The target is the HTH-type transcriptional regulator immR from Eubacteriales: MNIGEIIAELRMDKNMNQEDLAAVLNISRSALANWESGNRRIDIETLVVIADYFEVSCDYLLGRTKHKYNFALENKKNVDAIMDVYETLKKYKIEKE

The starting antibody Fv, with heavy (H:) and light (L:) chains each numbered sequentially, is: VH: QVQLQESGPGLVKPSETLSLTCTVSGFTPEPRADHWVRQAPGKGLEWLGVIHDDESTKYNTPFTSRLTISVDTSKNQFSLKLSSVTAADTAVYYCARSYINYFPHWGQGTLVTVSS VL: EIVLTQSPDFQSVTPKEKVTITCRASQSIKDLLHWYQQKPDQSPKLLIKHASTLESGIPSRFSGSGSGTDFTLTINSLEAEDAATYYCQQATTGPVTFGQGTKLEIK

Predicted structure:
Amino acid sequence: MNIGEIIAELRMDKNMNQEDLAAVLNISRSALANWESGNRRIDIETLVVIADYFEVSCDYLLGRTKHKYNFALENKKNVDAIMDVYETLKKYKIEKE
Amino acid sequence: QVQLQESGPGLVKPSETLSLTCTVSGFTPEPRADHWVRQAPGKGLEWLGVIHDDESTKYNTPFTSRLTISVDTSKNQFSLKLSSVTAADTAVYYCARSYINYFPHWGQGTLVTVSS
Amino acid sequence: EIVLTQSPDFQSVTPKEKVTITCRASQSIKDLLHWYQQKPDQSPKLLIKHASTLESGIPSRFSGSGSGTDFTLTINSLEAEDAATYYCQQATTGPVTFGQGTKLEIK
Repeated sequence: MNIGEIIAELRMDKNMNQEDLAAVLNISRSALANWESGNRRIDIETLVVIADYFEVSCDYLLGRTKHKYNFALENKKNVDAIMDVYETLKKYKIEKE
Repeated sequence: QVQLQESGPGLVKPSETLSLTCTVSGFTPEPRADHWVRQAPGKGLEWLGVIHDDESTKYNTPFTSRLTISVDTSKNQFSLKLSSVTAADTAVYYCARSYINYFPHWGQGTLVTVSS
Repeated sequence: EIVLTQSPDFQSVTPKEKVTITCRASQSIKDLLHWYQQKPDQSPKLLIKHASTLESGIPSRFSGSGSGTDFTLTINSLEAEDAATYYCQQATTGPVTFGQGTKLEIK
């Protein structure tokens, strides 16, 4: 899915129509429709605002991952702990059954 | 860079229509949203309304019957008309251009006094 | 309509002190709160966007924090030029609204 389709899916999952999300972003419904359809590109600052509003990562909005988690919103101590575990685990080959 | 400049009469008689124009120079990315905000002497900021790039408008509730915001894209201008003014409408009027939901661009403001 | 309530309305402060101004929203606006500085006879100037992001060209002594309903603007070491009125603002639903303002003066 492209970024516009992902935004539309996130919006609909929250039971929002285009007018509802456009109001959050302070844009016209037609401007949002152009973003969701791909008729207009979304700039980087808007991408971050949308990501933080929906509490997803920018990588998720860009279609680079299926995982929604936004580490930028996570507590710094928790991030440090997660990264310590990650650094330890990446020394090994880990396989799931 | 973007610049906004308000213009119009500084004195308006009660019951008449207050009319202001904001001239915009420079470029901001679309979509555009252009606003009027006022500030009565010694008071806080009061949002009046917005016109979007598709010319849709939204007005603050107290003004819905008296306020018209319009755009002239050929002149890079947008305008305010506030009918049936009283002394309570005396204020500094600002035009502003939003980006997403905040205002990085403001005009200098123009004082409009409503007096006989 | 979302009401933004600032505290305090007025504060007289000594240079180099830390200043804290609060803004409370009547319902959650997540991080979509913005701060402005207005000096006498000037238009408002954007300081902080999205609760905590400093606008380009604004001195680093300004910072913002908060989410949901409770937000804070902090000036870590007040300078004389910071004497101004400060406003918070939101535009998420209903009309755009501003806080009533907080006036800072220098002792």

All complexes here are modeled, and the binding outcomes are predictions rather than measurements.

L:A91, in CDR-L3, only grazes target A23, V24 and N26. What does L:A91->Y do?

Result: Predicted binding is about the same, and the edit is not kept. The tyrosine rests against target N26 and hydrogen-bonds to it through the backbone, while H:D54 gains contact with target S28. Losses elsewhere, including the salt bridge from H:E30 to target R40, may offset these gains.

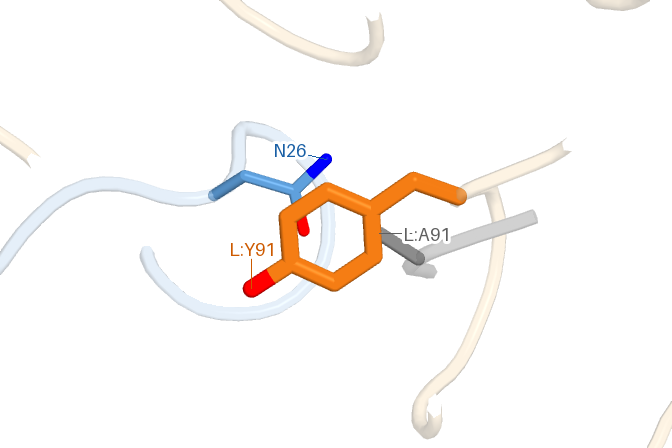
L:A91->Y beside target N26, with the old side chain gray, the new one orange and the target blue. In every panel, a dashed line is a polar contact in that particular model; the text follows the consensus of the predictions, so the two can differ.

H:D54, in CDR-H2, hydrogen-bonds to target S30. How does a candidate with H:D54->W fare?

Result: It is predicted to bind far worse than the starting design and cannot be placed reliably on the target. Losing a compact, charged hydrogen-bond acceptor is a plausible cause.

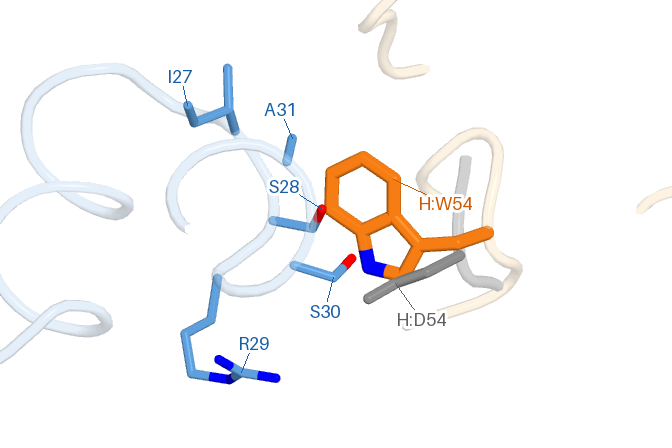
H:D54->W laid onto the earlier design's pose, near target I27, S28, R29, S30 and A31.

In CDR-H3, H:N101 hydrogen-bonds to the backbone of target V24. What follows from H:N101->G?

Result: The edit is expected to enhance affinity, making this the best design so far. Glycine only brushes target L25 and N26, and H:I100 loses its contacts with target N26 and T46. However, new hydrogen bonds join H:Y99 to target T46 and L:H50 to target E45. Glycine's flexibility may let the surrounding residues settle more favorably.

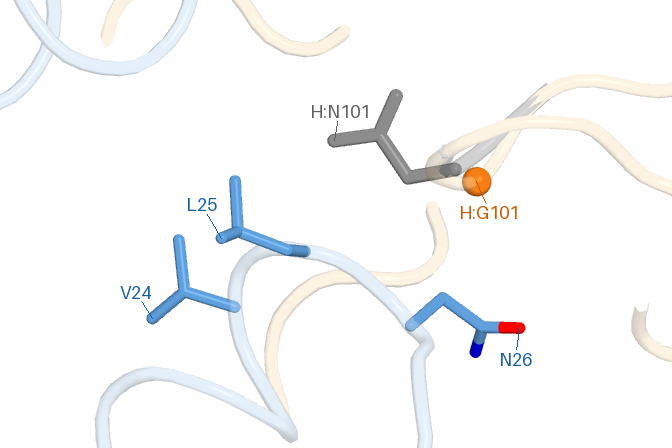
H:N101->G with target V24, L25 and N26.

With H:G101 in place, H:D53 in CDR-H2 makes only marginal contact with target S28. What is the effect of H:D53->M?

Result: Predicted binding is weaker, so aspartate stays. Methionine finds no stable partner, H:P31 loses contact with target A31, and H:Y99 loses its hydrogen bond to target T46. The aspartate may help position the binding loops.

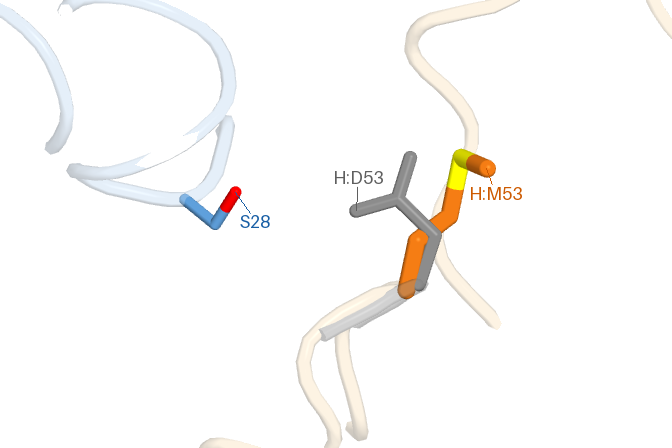
H:D53->M beside target S28.

H:I100, in CDR-H3, lies against target E45 and V49. How does H:I100->V compare with the best design so far?

Result: It is strongly disfavored by the calculation, which yields no dependable binding geometry. Valine is just one carbon smaller, which suggests that isoleucine's full reach is needed to fit against this target helix.

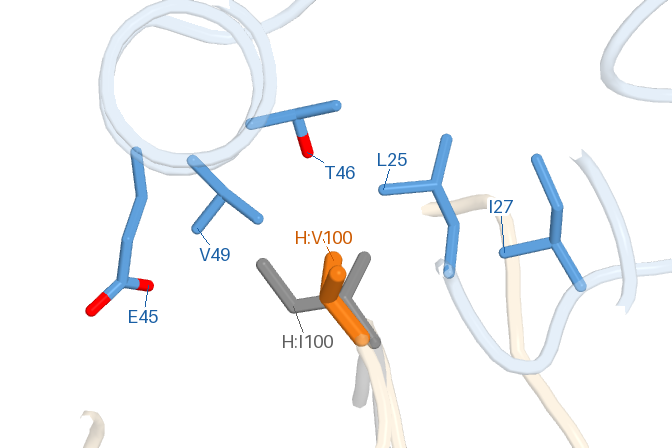
H:I100->V among target L25, I27, E45, T46 and V49.

H:D54 now sits against target S28 as well as hydrogen-bonding to target S30. What happens with H:D54->S?

Result: This candidate is predicted to bind much worse, and its placement is uncertain. Small, polar serine fails as bulky tryptophan does, so the position probably depends on the carboxylate itself.

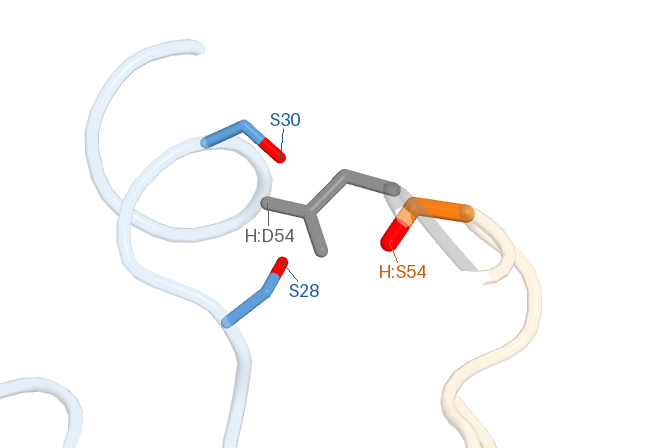
H:D54->S with target S28 and S30.

Next door, H:D53 lightly brushes target S28. What does H:D53->S do?

Result: The edit is expected to reduce affinity sharply, and no reliable complex emerges. So faint a contact does not explain the loss. Since methionine is also disfavored, aspartate may have a role in shaping CDR-H2.

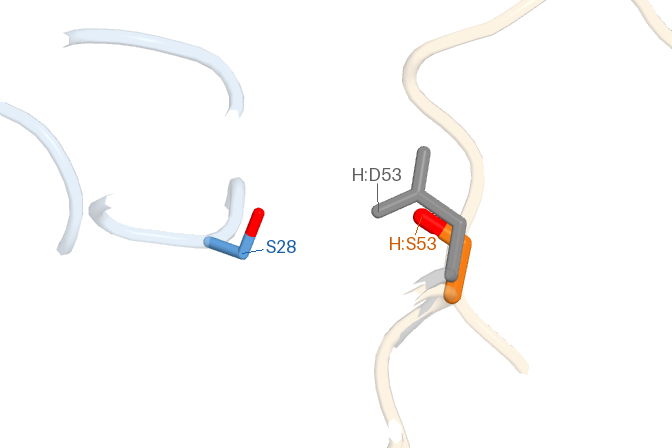
H:D53->S next to target S28.

H:P31, in CDR-H1, nestles against target I27, A31 and W35. How does H:P31->S fare?

Result: Predicted binding is far weaker, with no well-defined arrangement of the two proteins. Those target residues form a nonpolar patch, which a small, polar serine probably covers poorly.

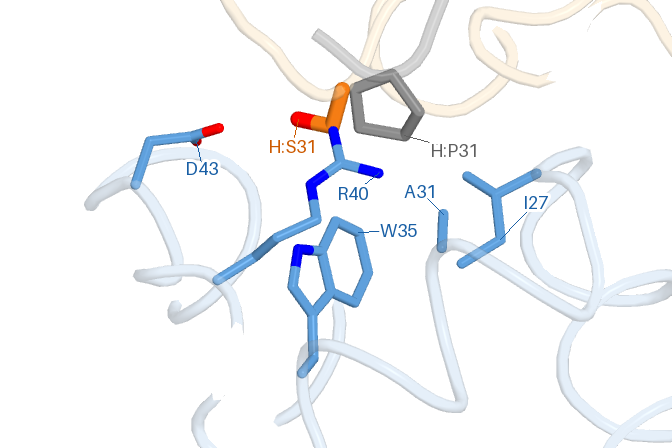
H:P31->S with target I27, A31, W35, R40 and D43.

In the same loop, H:E30 lies against target R40 and forms a salt bridge with it. What comes of H:E30->P?

Result: The calculation strongly disfavors it and leaves the binding mode unresolved. Proline cannot form the salt bridge, but it also restricts the backbone and removes an amide hydrogen, so a distorted loop may be the greater cost.

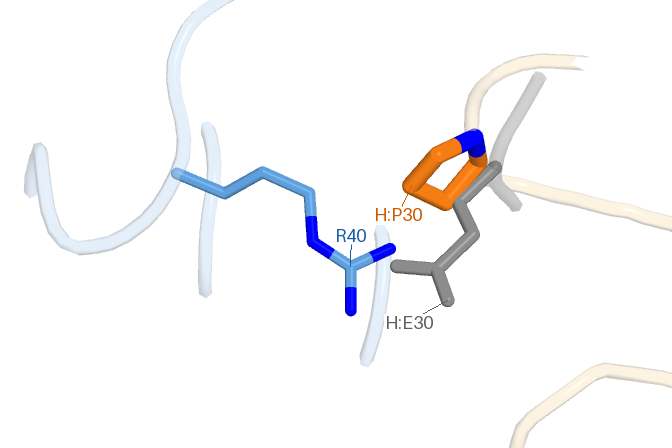
H:E30->P beside target R40.

In the best design so far, which still carries only the glycine edit, L:A91 rests on target N26. What does L:A91->L change?

Result: The candidate is predicted to bind worse and is set aside. The antibody sits differently, with leucine against target A23. Size alone is an unlikely cause, since the larger tyrosine is tolerated in the starting design. Leucine's branched, nonpolar side chain may be a poor match for target N26.

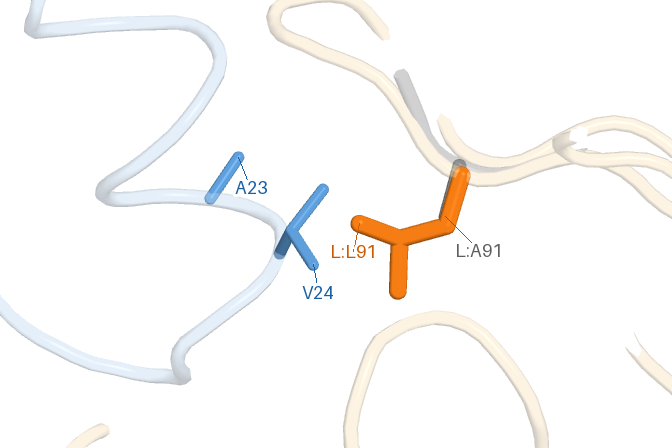
L:A91->L near target A23 and V24, with the old binder laid onto the new pose.

L:D31, in CDR-L1, sits close to target D52, which is also negatively charged. What is the effect of L:D31->K?

Result: Predicted binding is stronger, and the edit is carried forward. Lysine lies against target D52, although no salt bridge is modeled. Relief of the repulsion between like charges is the likely benefit.

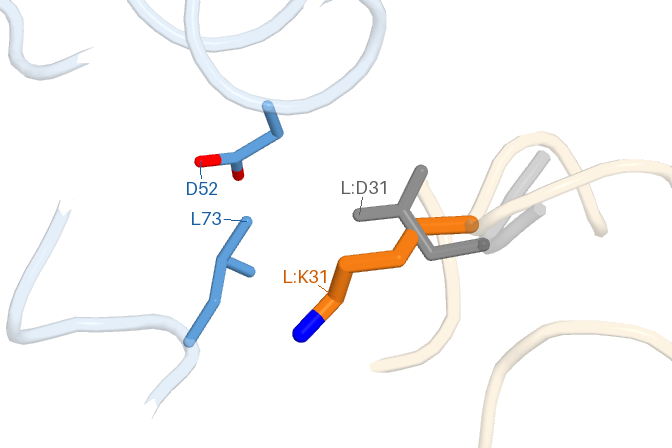
L:D31->K with target D52 and L73.

H:Y99, in CDR-H3, hydrogen-bonds to target D43 and T46 and leans on target E45. How does H:Y99->F compare?

Result: Expected affinity is essentially unchanged, and tyrosine stays. Phenylalanine gives up the hydrogen bonds but lies against target D43 and E45, suggesting that the ring matters more than its hydroxyl.

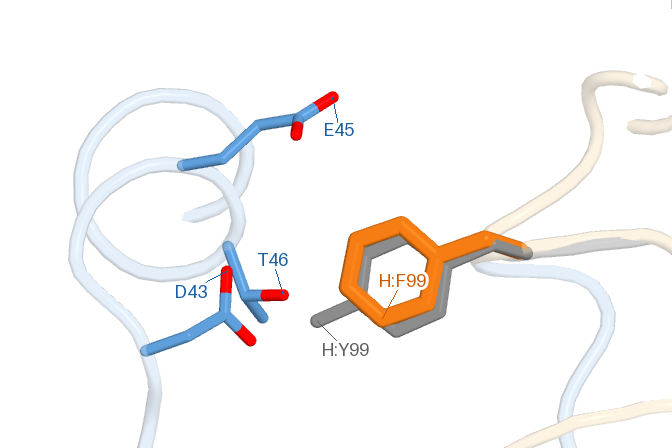
H:Y99->F among target D43, E45 and T46.

H:E30 still forms its salt bridge with target R40. What happens with H:E30->D?

Result: The calculation neither favors nor disfavors it, so glutamate remains. The shorter aspartate holds no lasting contact with the target. The salt bridge therefore seems dispensable, which supports a backbone explanation for proline's effect at this position.

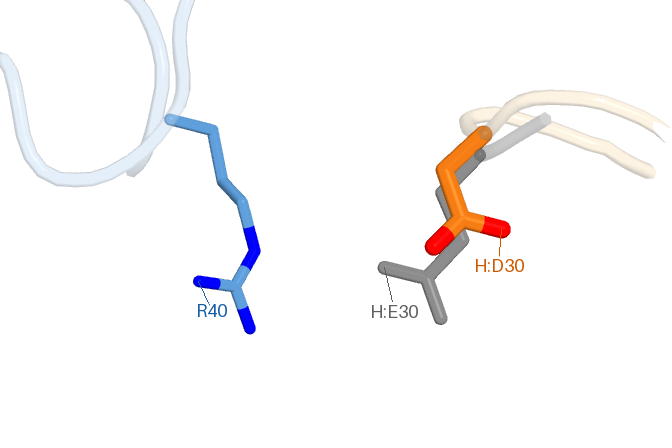
H:E30->D near target R40.

H:H52, in CDR-H2, rests against target I27 and S28. What follows from H:H52->Q?

Result: This candidate is predicted to bind about as well as the best design so far and does not replace it. Glutamine preserves those contacts and adds a hydrogen bond to the backbone of target S28. That bond may do little more than replace bonding to water.

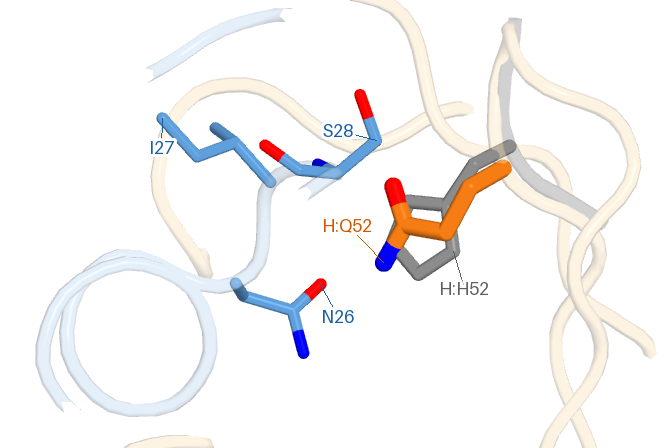
H:H52->Q with target N26, I27 and S28.

L:P95, in CDR-L3, has no persistent contact with the target. What does L:P95->L do?

Result: It is favored by the calculation and joins the best design so far. Leucine has no persistent target contact either, but its neighbors gain some. The backbone of L:T92 hydrogen-bonds to that of target V24, and the backbone of L:G94 bonds to target N26 and to the backbone of target A23. Removing proline's constraint probably lets the loop align with this stretch of the target.

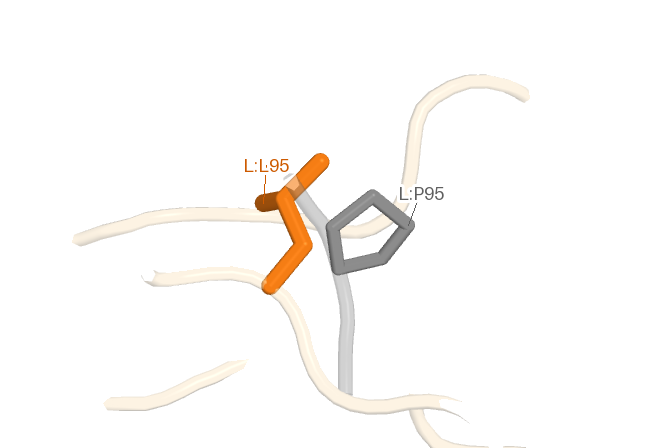
L:P95->L, with no target residue close enough to be drawn.

H:P31 continues to touch target I27, A31 and W35. How does a candidate with H:P31->L fare?

Result: Predicted binding hardly moves, and proline is retained. Leucine touches only target W35, and H:H52 loses contact with target N26. Set beside the serine result, this suggests that nonpolar character matters more here than proline's particular ring.

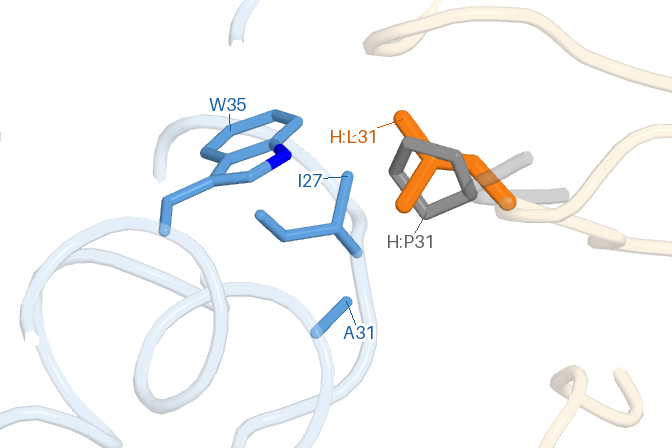
H:P31->L against target I27, A31 and W35.

L:T93, in CDR-L3, just skims target A23. What is the effect of L:T93->S?

Result: The edit is expected to leave affinity much as it is and is not adopted. Serine skims target A23 in the same way, while H:H52 loses contact with target N26. Threonine's methyl group apparently contributes little.

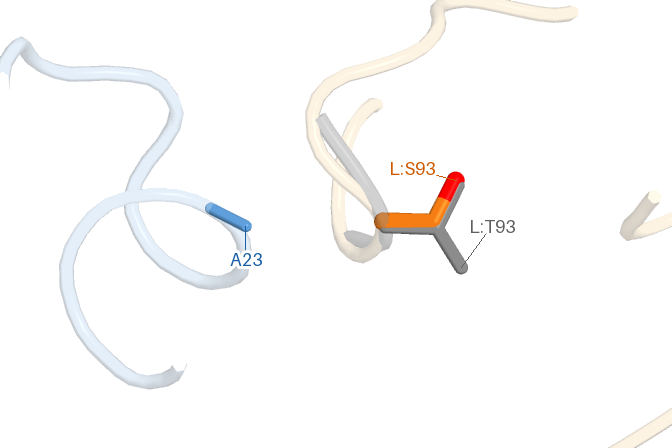
L:T93->S beside target A23.

The best design overall combines H:N101->G, L:D31->K and L:P95->L. It is predicted to bind far better than the starting design, and its interface is modeled with confidence. Its sequence is: VH: QVQLQESGPGLVKPSETLSLTCTVSGFTPEPRADHWVRQAPGKGLEWLGVIHDDESTKYNTPFTSRLTISVDTSKNQFSLKLSSVTAADTAVYYCARSYIGYFPHWGQGTLVTVSS VL: EIVLTQSPDFQSVTPKEKVTITCRASQSIKKLLHWYQQKPDQSPKLLIKHASTLESGIPSRFSGSGSGTDFTLTINSLEAEDAATYYCQQATTGLVTFGQGTKLEIK

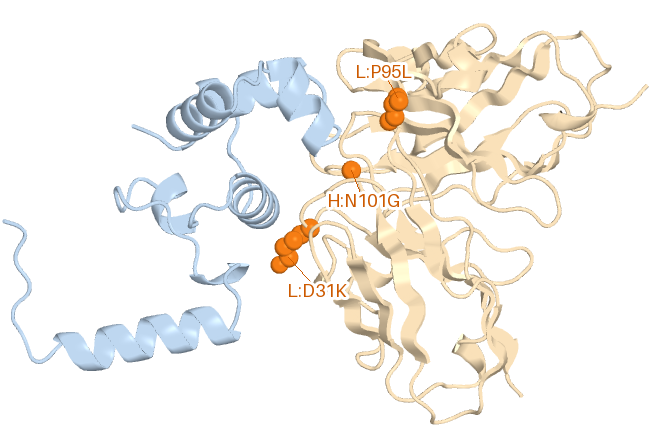
The whole final complex, with the target pale blue, the binder pale orange and the side chains that differ from the start as orange spheres.

Against this target, the predictions favor close packing on the helix bearing target E45, T46 and V49. That calls for isoleucine at H:100, with either tyrosine or phenylalanine serving at H:99, while H:Y102, L:K49 and L:H50 provide polar partners for target E45. They also favor a nonpolar residue at H:31 against target W35, and aspartates at H:53 and H:54 beside target S28 and S30. Near target D52, lysine is preferred to aspartate at L:31, even though it is not among the final design's direct contacts. Its neighbor L:K30 engages target Y53 and E55.

Loop shape appears to count as well. Glycine at H:101 and leucine at L:95 are favored with little or no target contact of their own, probably because they help other residues form hydrogen bonds, including those from the CDR-L3 backbone to target A23, V24 and N26. The predictions argue against shortening H:I100, replacing either CDR-H2 aspartate, or placing serine at H:31, proline at H:30 or leucine at L:91.